Designing a minibinder against a bacterial BrnT family toxin

This site on the BrnT family toxin posed a problem of mixed chemistry. Its strands carried greasy side chains, with acidic residues and polar loops close by, so a binder had to cover the former without stranding the latter away from water. All structures here were modeled, and each verdict on binding is a prediction drawn from the modeled interface, not a measurement.

Target sequence: MDLQFEWDDAKAAANVRKHGVSFEEAITVFGDPNAITIFDVEHSETEDRFIDIGLSAGGRVLVVVYTERGPRIRIISCRRATSAERRQYEQGVQATGY

Starting minibinder, 81 residues: DIIDEVIKGGKIDYRKTHDFVESTDIKDEEGREKIREVYVEAMKNARSPWEFLRLYKMVNLLLPKEAEEVREKGLKLKLAQ

At the start, Tyr14, Arg15 and His18 in binder helix 2 gathered around target Phe39. In helix 4, Trp50 lay against target Met1, Leu3, Phe30, Tyr66 and Ile73, while Arg54 formed a salt bridge with target Glu68. Each design below made one substitution in the template, meaning the best binder up to that point.

Glu68Trp, in binder helix 5, was predicted to disfavor binding strongly. The binder's glutamate had made no steady contact with the target, and the tryptophan design could not be placed reliably, so contacts did not explain the loss.

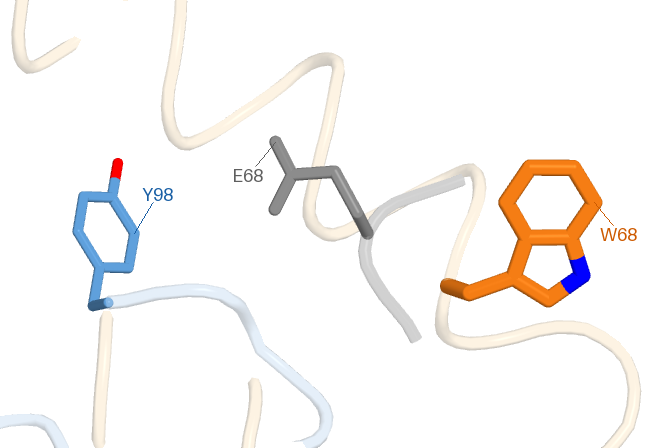
Binder Glu68Trp near target Tyr98, with the old side chain in gray, the new one in orange and target residues in blue. Dashes in these pictures mark polar contacts in a single prediction; only those that persist from model to model count as bonds in the text.

The modeled interface for Tyr14Ile, in helix 2, was likely worse than the template's. The tyrosine had rested against target Phe39, Asp48 and Phe50, whereas the isoleucine design had no dependable binding position. A short, branched side chain probably could not replace a flat ring among these aromatic neighbors.

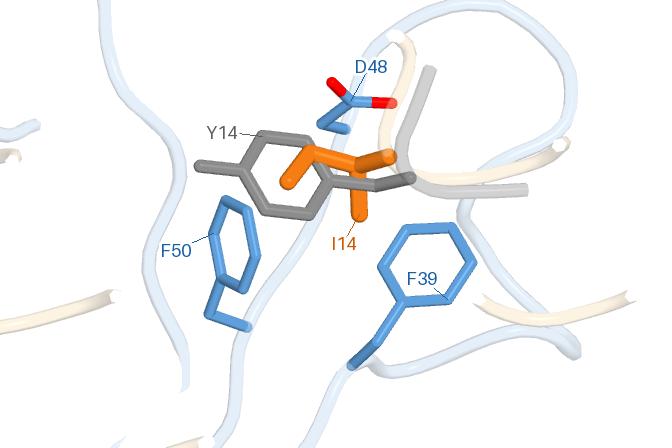
Tyr14Ile with target Phe39, Asp48 and Phe50.

The predicted affinity of Glu66Trp, in helix 5, came out far behind the template's. This glutamate also lacked a lasting partner on the target, and the model was unsure where the new design sat, leaving the cause open.

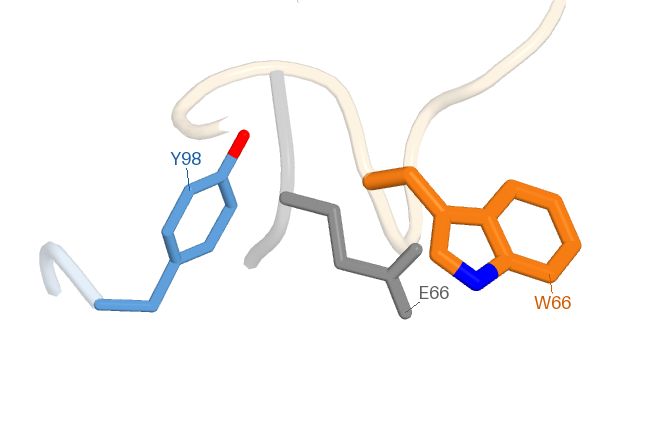
Glu66Trp laid onto the template's pose, near target Tyr98.

Ala67Thr, next along the helix, was predicted to disfavor binding. The alanine had no regular target contact, and the threonine design gave no trustworthy complex. Threonine suits helices less well than alanine, so the cost may have arisen within the binder.

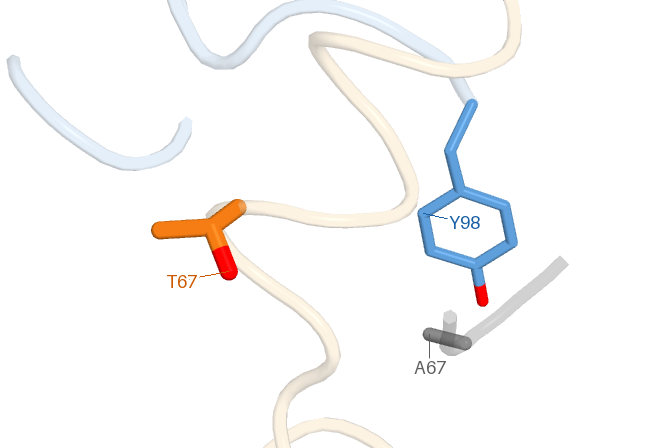
Ala67Thr laid onto the template's pose, near target Tyr98.

For Glu66Tyr, the computed interface was likely much worse than the template's. As with tryptophan, an aromatic ring replaced a glutamate outside the steady interface and left the placement uncertain. Both results hinted that this position preferred a charged side chain, though no contact showed why.

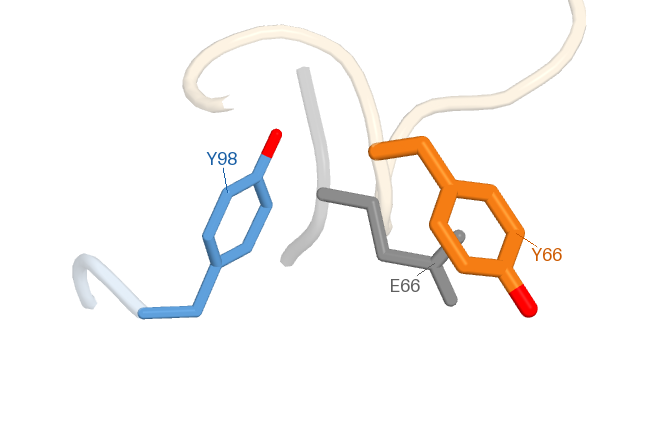
Glu66Tyr laid onto the template's pose, near target Tyr98.

Lys57Arg, in helix 4, came out ahead in predicted affinity and became the template. The lysine had only grazed target Asp32, Pro33, Ala35, Thr37 and Asp52. The arginine formed a salt bridge with Asp52, hydrogen-bonded to the backbone of Phe30 and Asp32, and lay against Phe30, Ala35, Ile36 and Thr37. Its own backbone also bonded to that of Thr37.

Since both residues are positive, the gain probably came from arginine's broad guanidinium group, which can donate hydrogen bonds in several directions at once. Elsewhere, binder Met58 reached target Phe39 and binder Leu61 reached target Gln88, while binder Lys65 left target Tyr98.

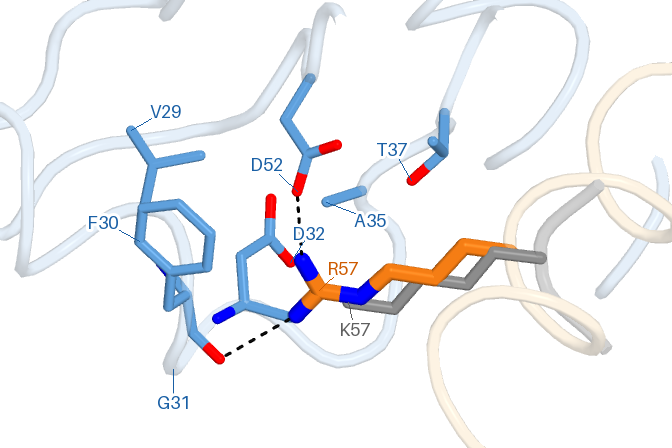
Lys57Arg with target Phe30, Asp32, Ala35, Thr37 and Asp52.

Arg57Gln was predicted to disfavor binding heavily, and no reliable complex emerged. Glutamine can donate hydrogen bonds, but it is shorter and uncharged, so it presumably could not link target Asp52 to the backbone of Phe30 and Asp32 as arginine had.

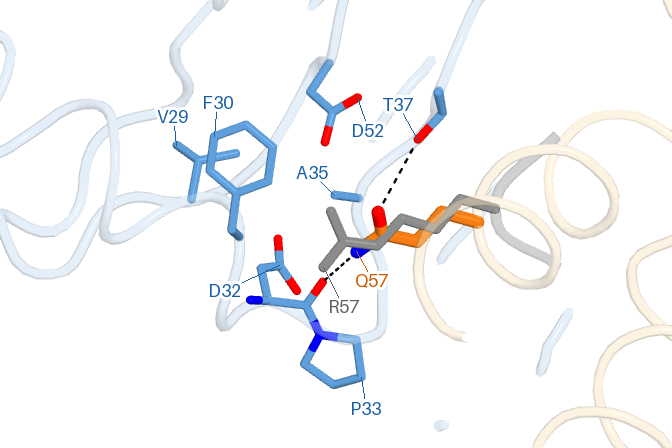
Arg57Gln with target Phe30, Asp32, Thr37 and Asp52.

The modeled interface for Leu61Phe, a turn further along helix 4, was likely better than the template's, and the substitution was kept. Both side chains touched target Ile36, Ile38 and Gln88, so the larger ring may simply have covered this mostly greasy patch more fully. Binder Trp50 and Asn60 gained contact with target Met1 and Ile36, respectively, while binder Met58 and Pro64 lost target Phe39 and Ala95.

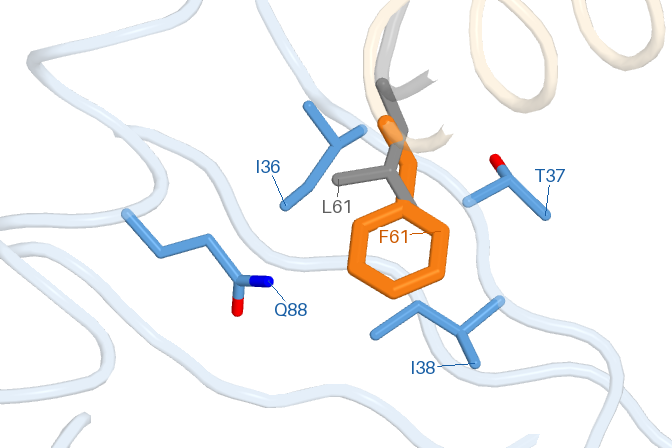
Leu61Phe with target Ile36, Ile38 and Gln88.

His18Met, in helix 2, fell far behind the template in predicted affinity. The histidine had touched target Phe39 and Val41, but methionine kept only Phe39, and binder Tyr14 lost target Asp48. A compact ring seemed to fit here better than a flexible chain, even a more hydrophobic one.

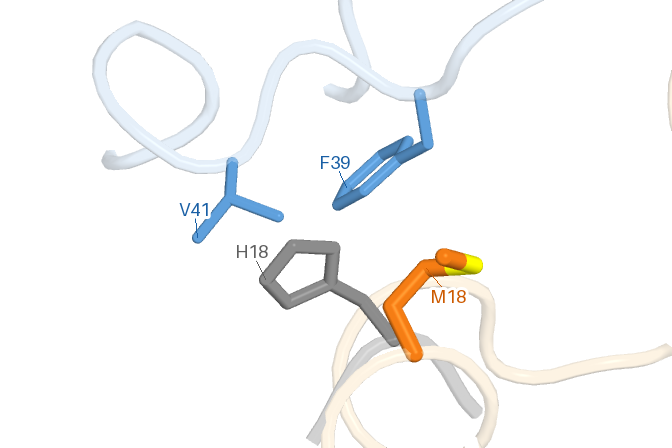
His18Met with target Phe39 and Val41.

Arg57Tyr was expected to disfavor binding severely, and the design had no convincing position on the target. A rigid, neutral ring could not reproduce the salt bridge to target Asp52 and was probably a poor match for the backbone groups that arginine had bonded.

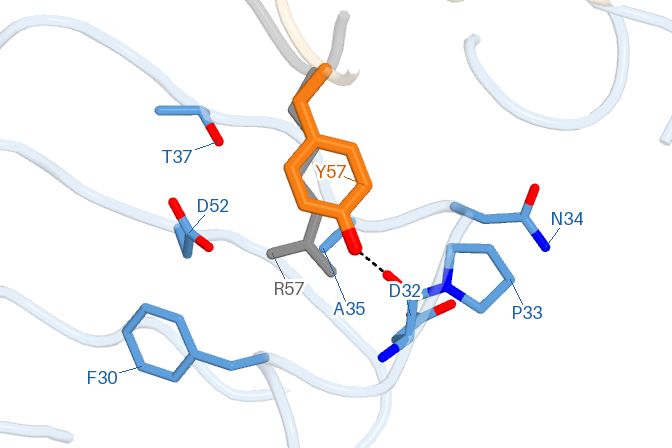
Arg57Tyr with target Phe30, Asp32, Ala35 and Asp52.

With Phe61Thr, the computed interface was likely worse than the template's. Threonine still touched target Ile36 and added a hydrogen bond to the backbone of Thr37, but gave up Ile38 and Gln88. Binder Arg57 also lost its hold on target Ile36 and Thr37. The new polar bond apparently did not repay the lost hydrophobic coverage.

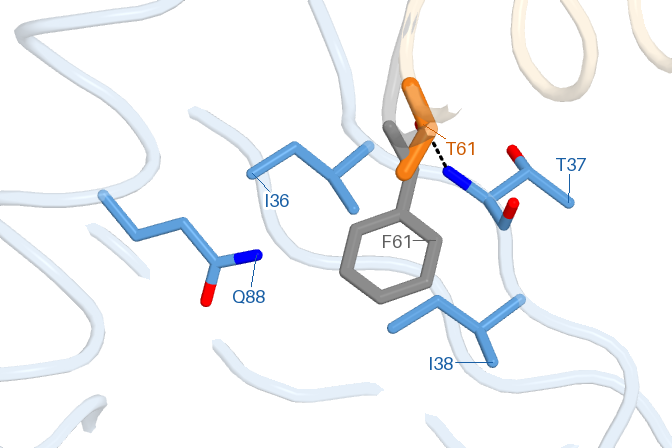
Phe61Thr with target Ile36, Thr37, Ile38 and Gln88.

The predicted affinity of Asn60Arg, also in helix 4, came out ahead, making it the new template. The asparagine had hydrogen-bonded to the backbone of target Asn34 and touched Ile36. Arginine gave up Ile36 but bonded to the backbone of both Asn34 and Ala35, and rested against Asn34 and Gly92. Its length and extra donors seemed to let it span the target's loop and the nearby helix, with no salt bridge involved.

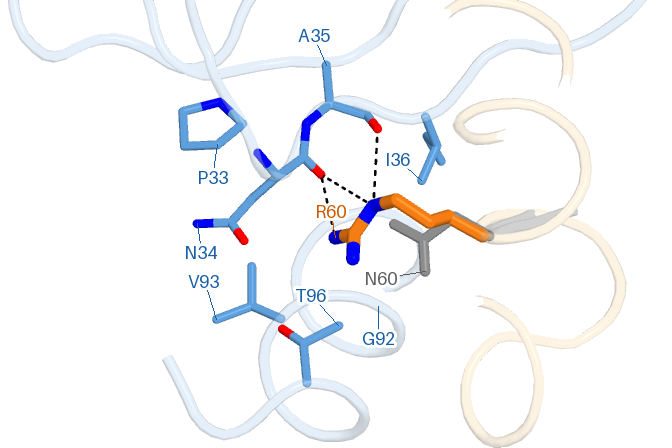
Asn60Arg with target Asn34, Ala35, Ile36 and Gly92.

Arg57His was predicted to disfavor binding strongly. Histidine stayed against target Ala35, Ile36 and Thr37, kept the backbone pairing with Thr37 and bonded to the backbone of Ala35. However, it lost Phe30, Asp32 and the salt bridge to Asp52, which suggested that these were the contacts that made arginine valuable. New contacts from binder Met58 to target Phe39 and from binder Arg60 to the backbone of target Gly92 did not compensate.

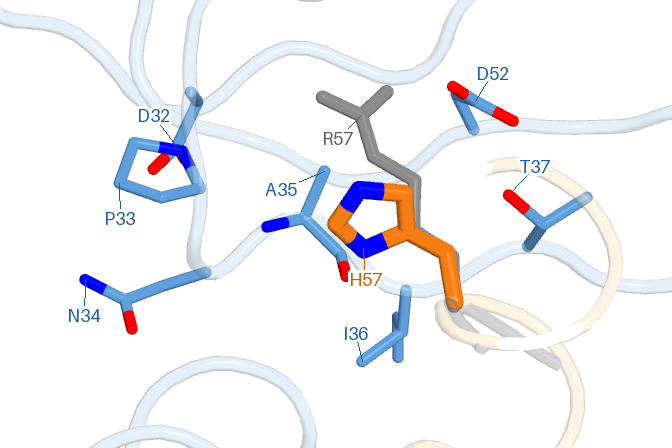
Arg57His with target Asp32, Ala35, Ile36, Thr37 and Asp52.

The modeled interface for Pro64Tyr, in helix 5, was likely far worse than the template's. Proline had only brushed target Gln91, Gly92 and Ala95. Tyrosine pressed against them and bonded to the backbone of Gln91, and binder Met58 gained target Phe39 and Phe50. Yet binder Arg57 lost its contacts with target Ile36 and Thr37, so bulk at the rim may have shifted the binder at the center's expense. Removing proline may also have altered the start of helix 5.

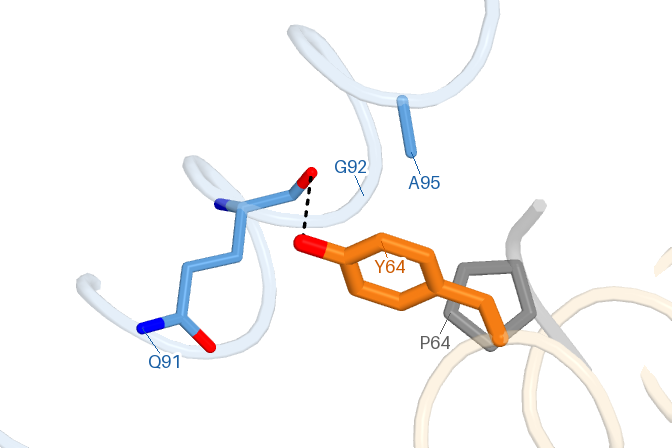
Pro64Tyr with target Gln91, Gly92 and Ala95.

Arg60Pro came out far behind the template in expected affinity. Proline touched only target Thr96, forfeiting arginine's bonds to Asn34 and Ala35. Binder Arg71 also reached target Thr96, while binder Arg57 and Phe61 lost packing against target Thr37 and Ile36, respectively. Proline has no hydrogen-bond donor and may also have distorted helix 4.

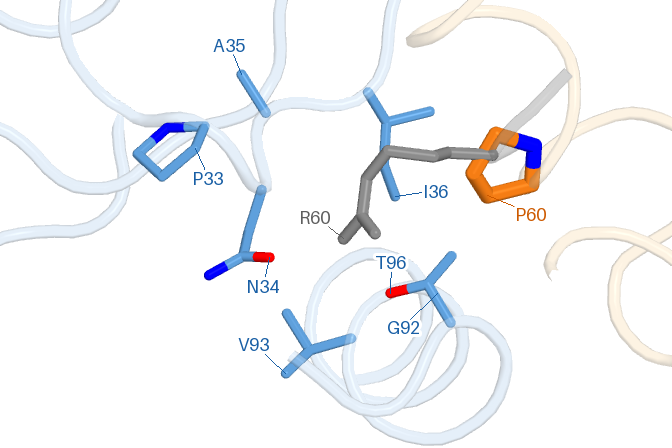
Arg60Pro with target Asn34, Ala35, Gly92 and Thr96.

Arg60Ala was predicted to disfavor binding sharply. Alanine merely skimmed target Ile36 and made none of arginine's contacts with Asn34, Ala35 or Gly92. Because alanine suits helices well, this pointed to the missing side chain itself as a large cost.

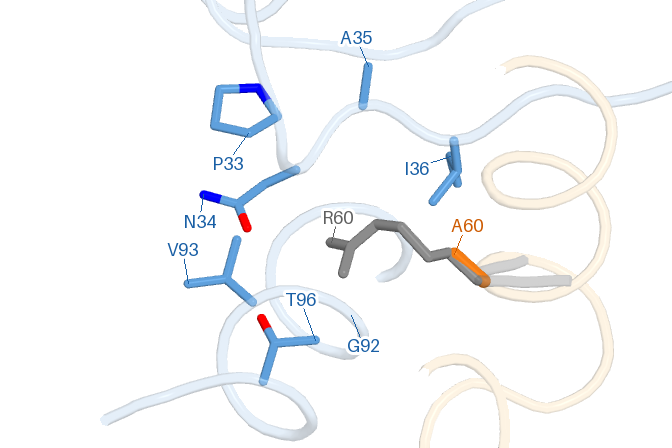
Arg60Ala with target Asn34, Ala35, Ile36 and Gly92.

For Arg57Glu, the computed interface was likely much worse than the template's. Glutamate touched target Ile36 and Thr37 but retained none of the hydrogen bonds or the salt bridge. A negative charge was probably unwelcome in a site lined by target Asp52 and backbone carbonyls.

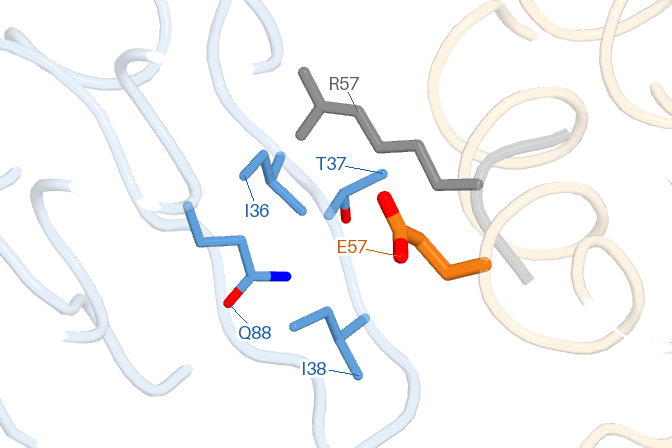
Arg57Glu with target Ile36, Thr37, Ile38 and Gln88, the template laid onto the new pose.

The predicted affinity of Lys65Arg, in helix 5, came out about even, and the template was retained. Both residues made only glancing contact with target Ala95. Unlike at position 57, the guanidinium group apparently had no partner to engage.

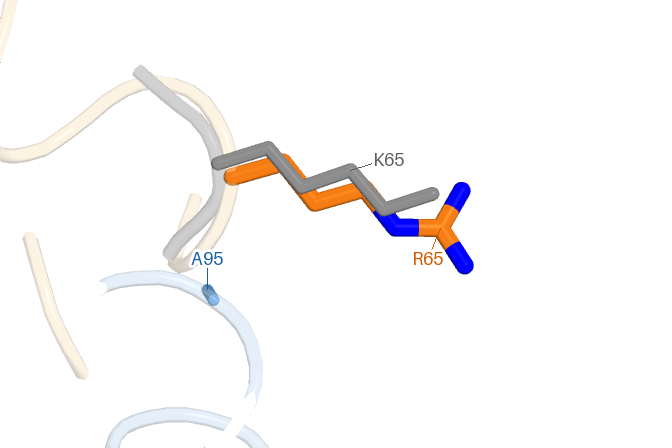
Lys65Arg with target Ala95.

The best design overall carried Lys57Arg, Leu61Phe and Asn60Arg, all in helix 4. It was predicted to bind far better than the starting binder, and its interface was modeled with confidence.

Final sequence: DIIDEVIKGGKIDYRKTHDFVESTDIKDEEGREKIREVYVEAMKNARSPWEFLRLYRMVRFLLPKEAEEVREKGLKLKLAQ

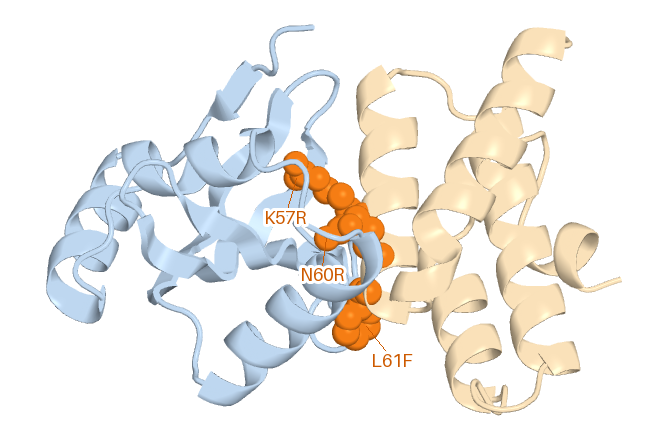
The whole final complex, with the target in pale blue, the binder in pale orange and the side chains that differ from the start as orange spheres.

For this target, the predictions favored long hydrogen-bond donors flanked by rings. Binder position 57 called for arginine to join target Asp52 with the backbone of Phe30 and Asp32, and every alternative tried was poorer. Position 60 also did best with arginine, aimed at the backbone of target Asn34 and Ala35. Position 61 preferred a large hydrophobic ring over target Ile36 and Ile38, and binder Tyr14 and His18 were better left as rings around target Phe39. Binder Arg15, Trp50 and Arg54 also carried the modeled interface, but were never varied.

The predictions argued against shortening either arginine at 57 or 60, reversing the charge at 57, or putting a small polar residue at 61. They also disfavored threonine at 67 and aromatic bulk at 64, 66 and 68 in helix 5, where even the added contacts at 64 came with a looser grip at the center.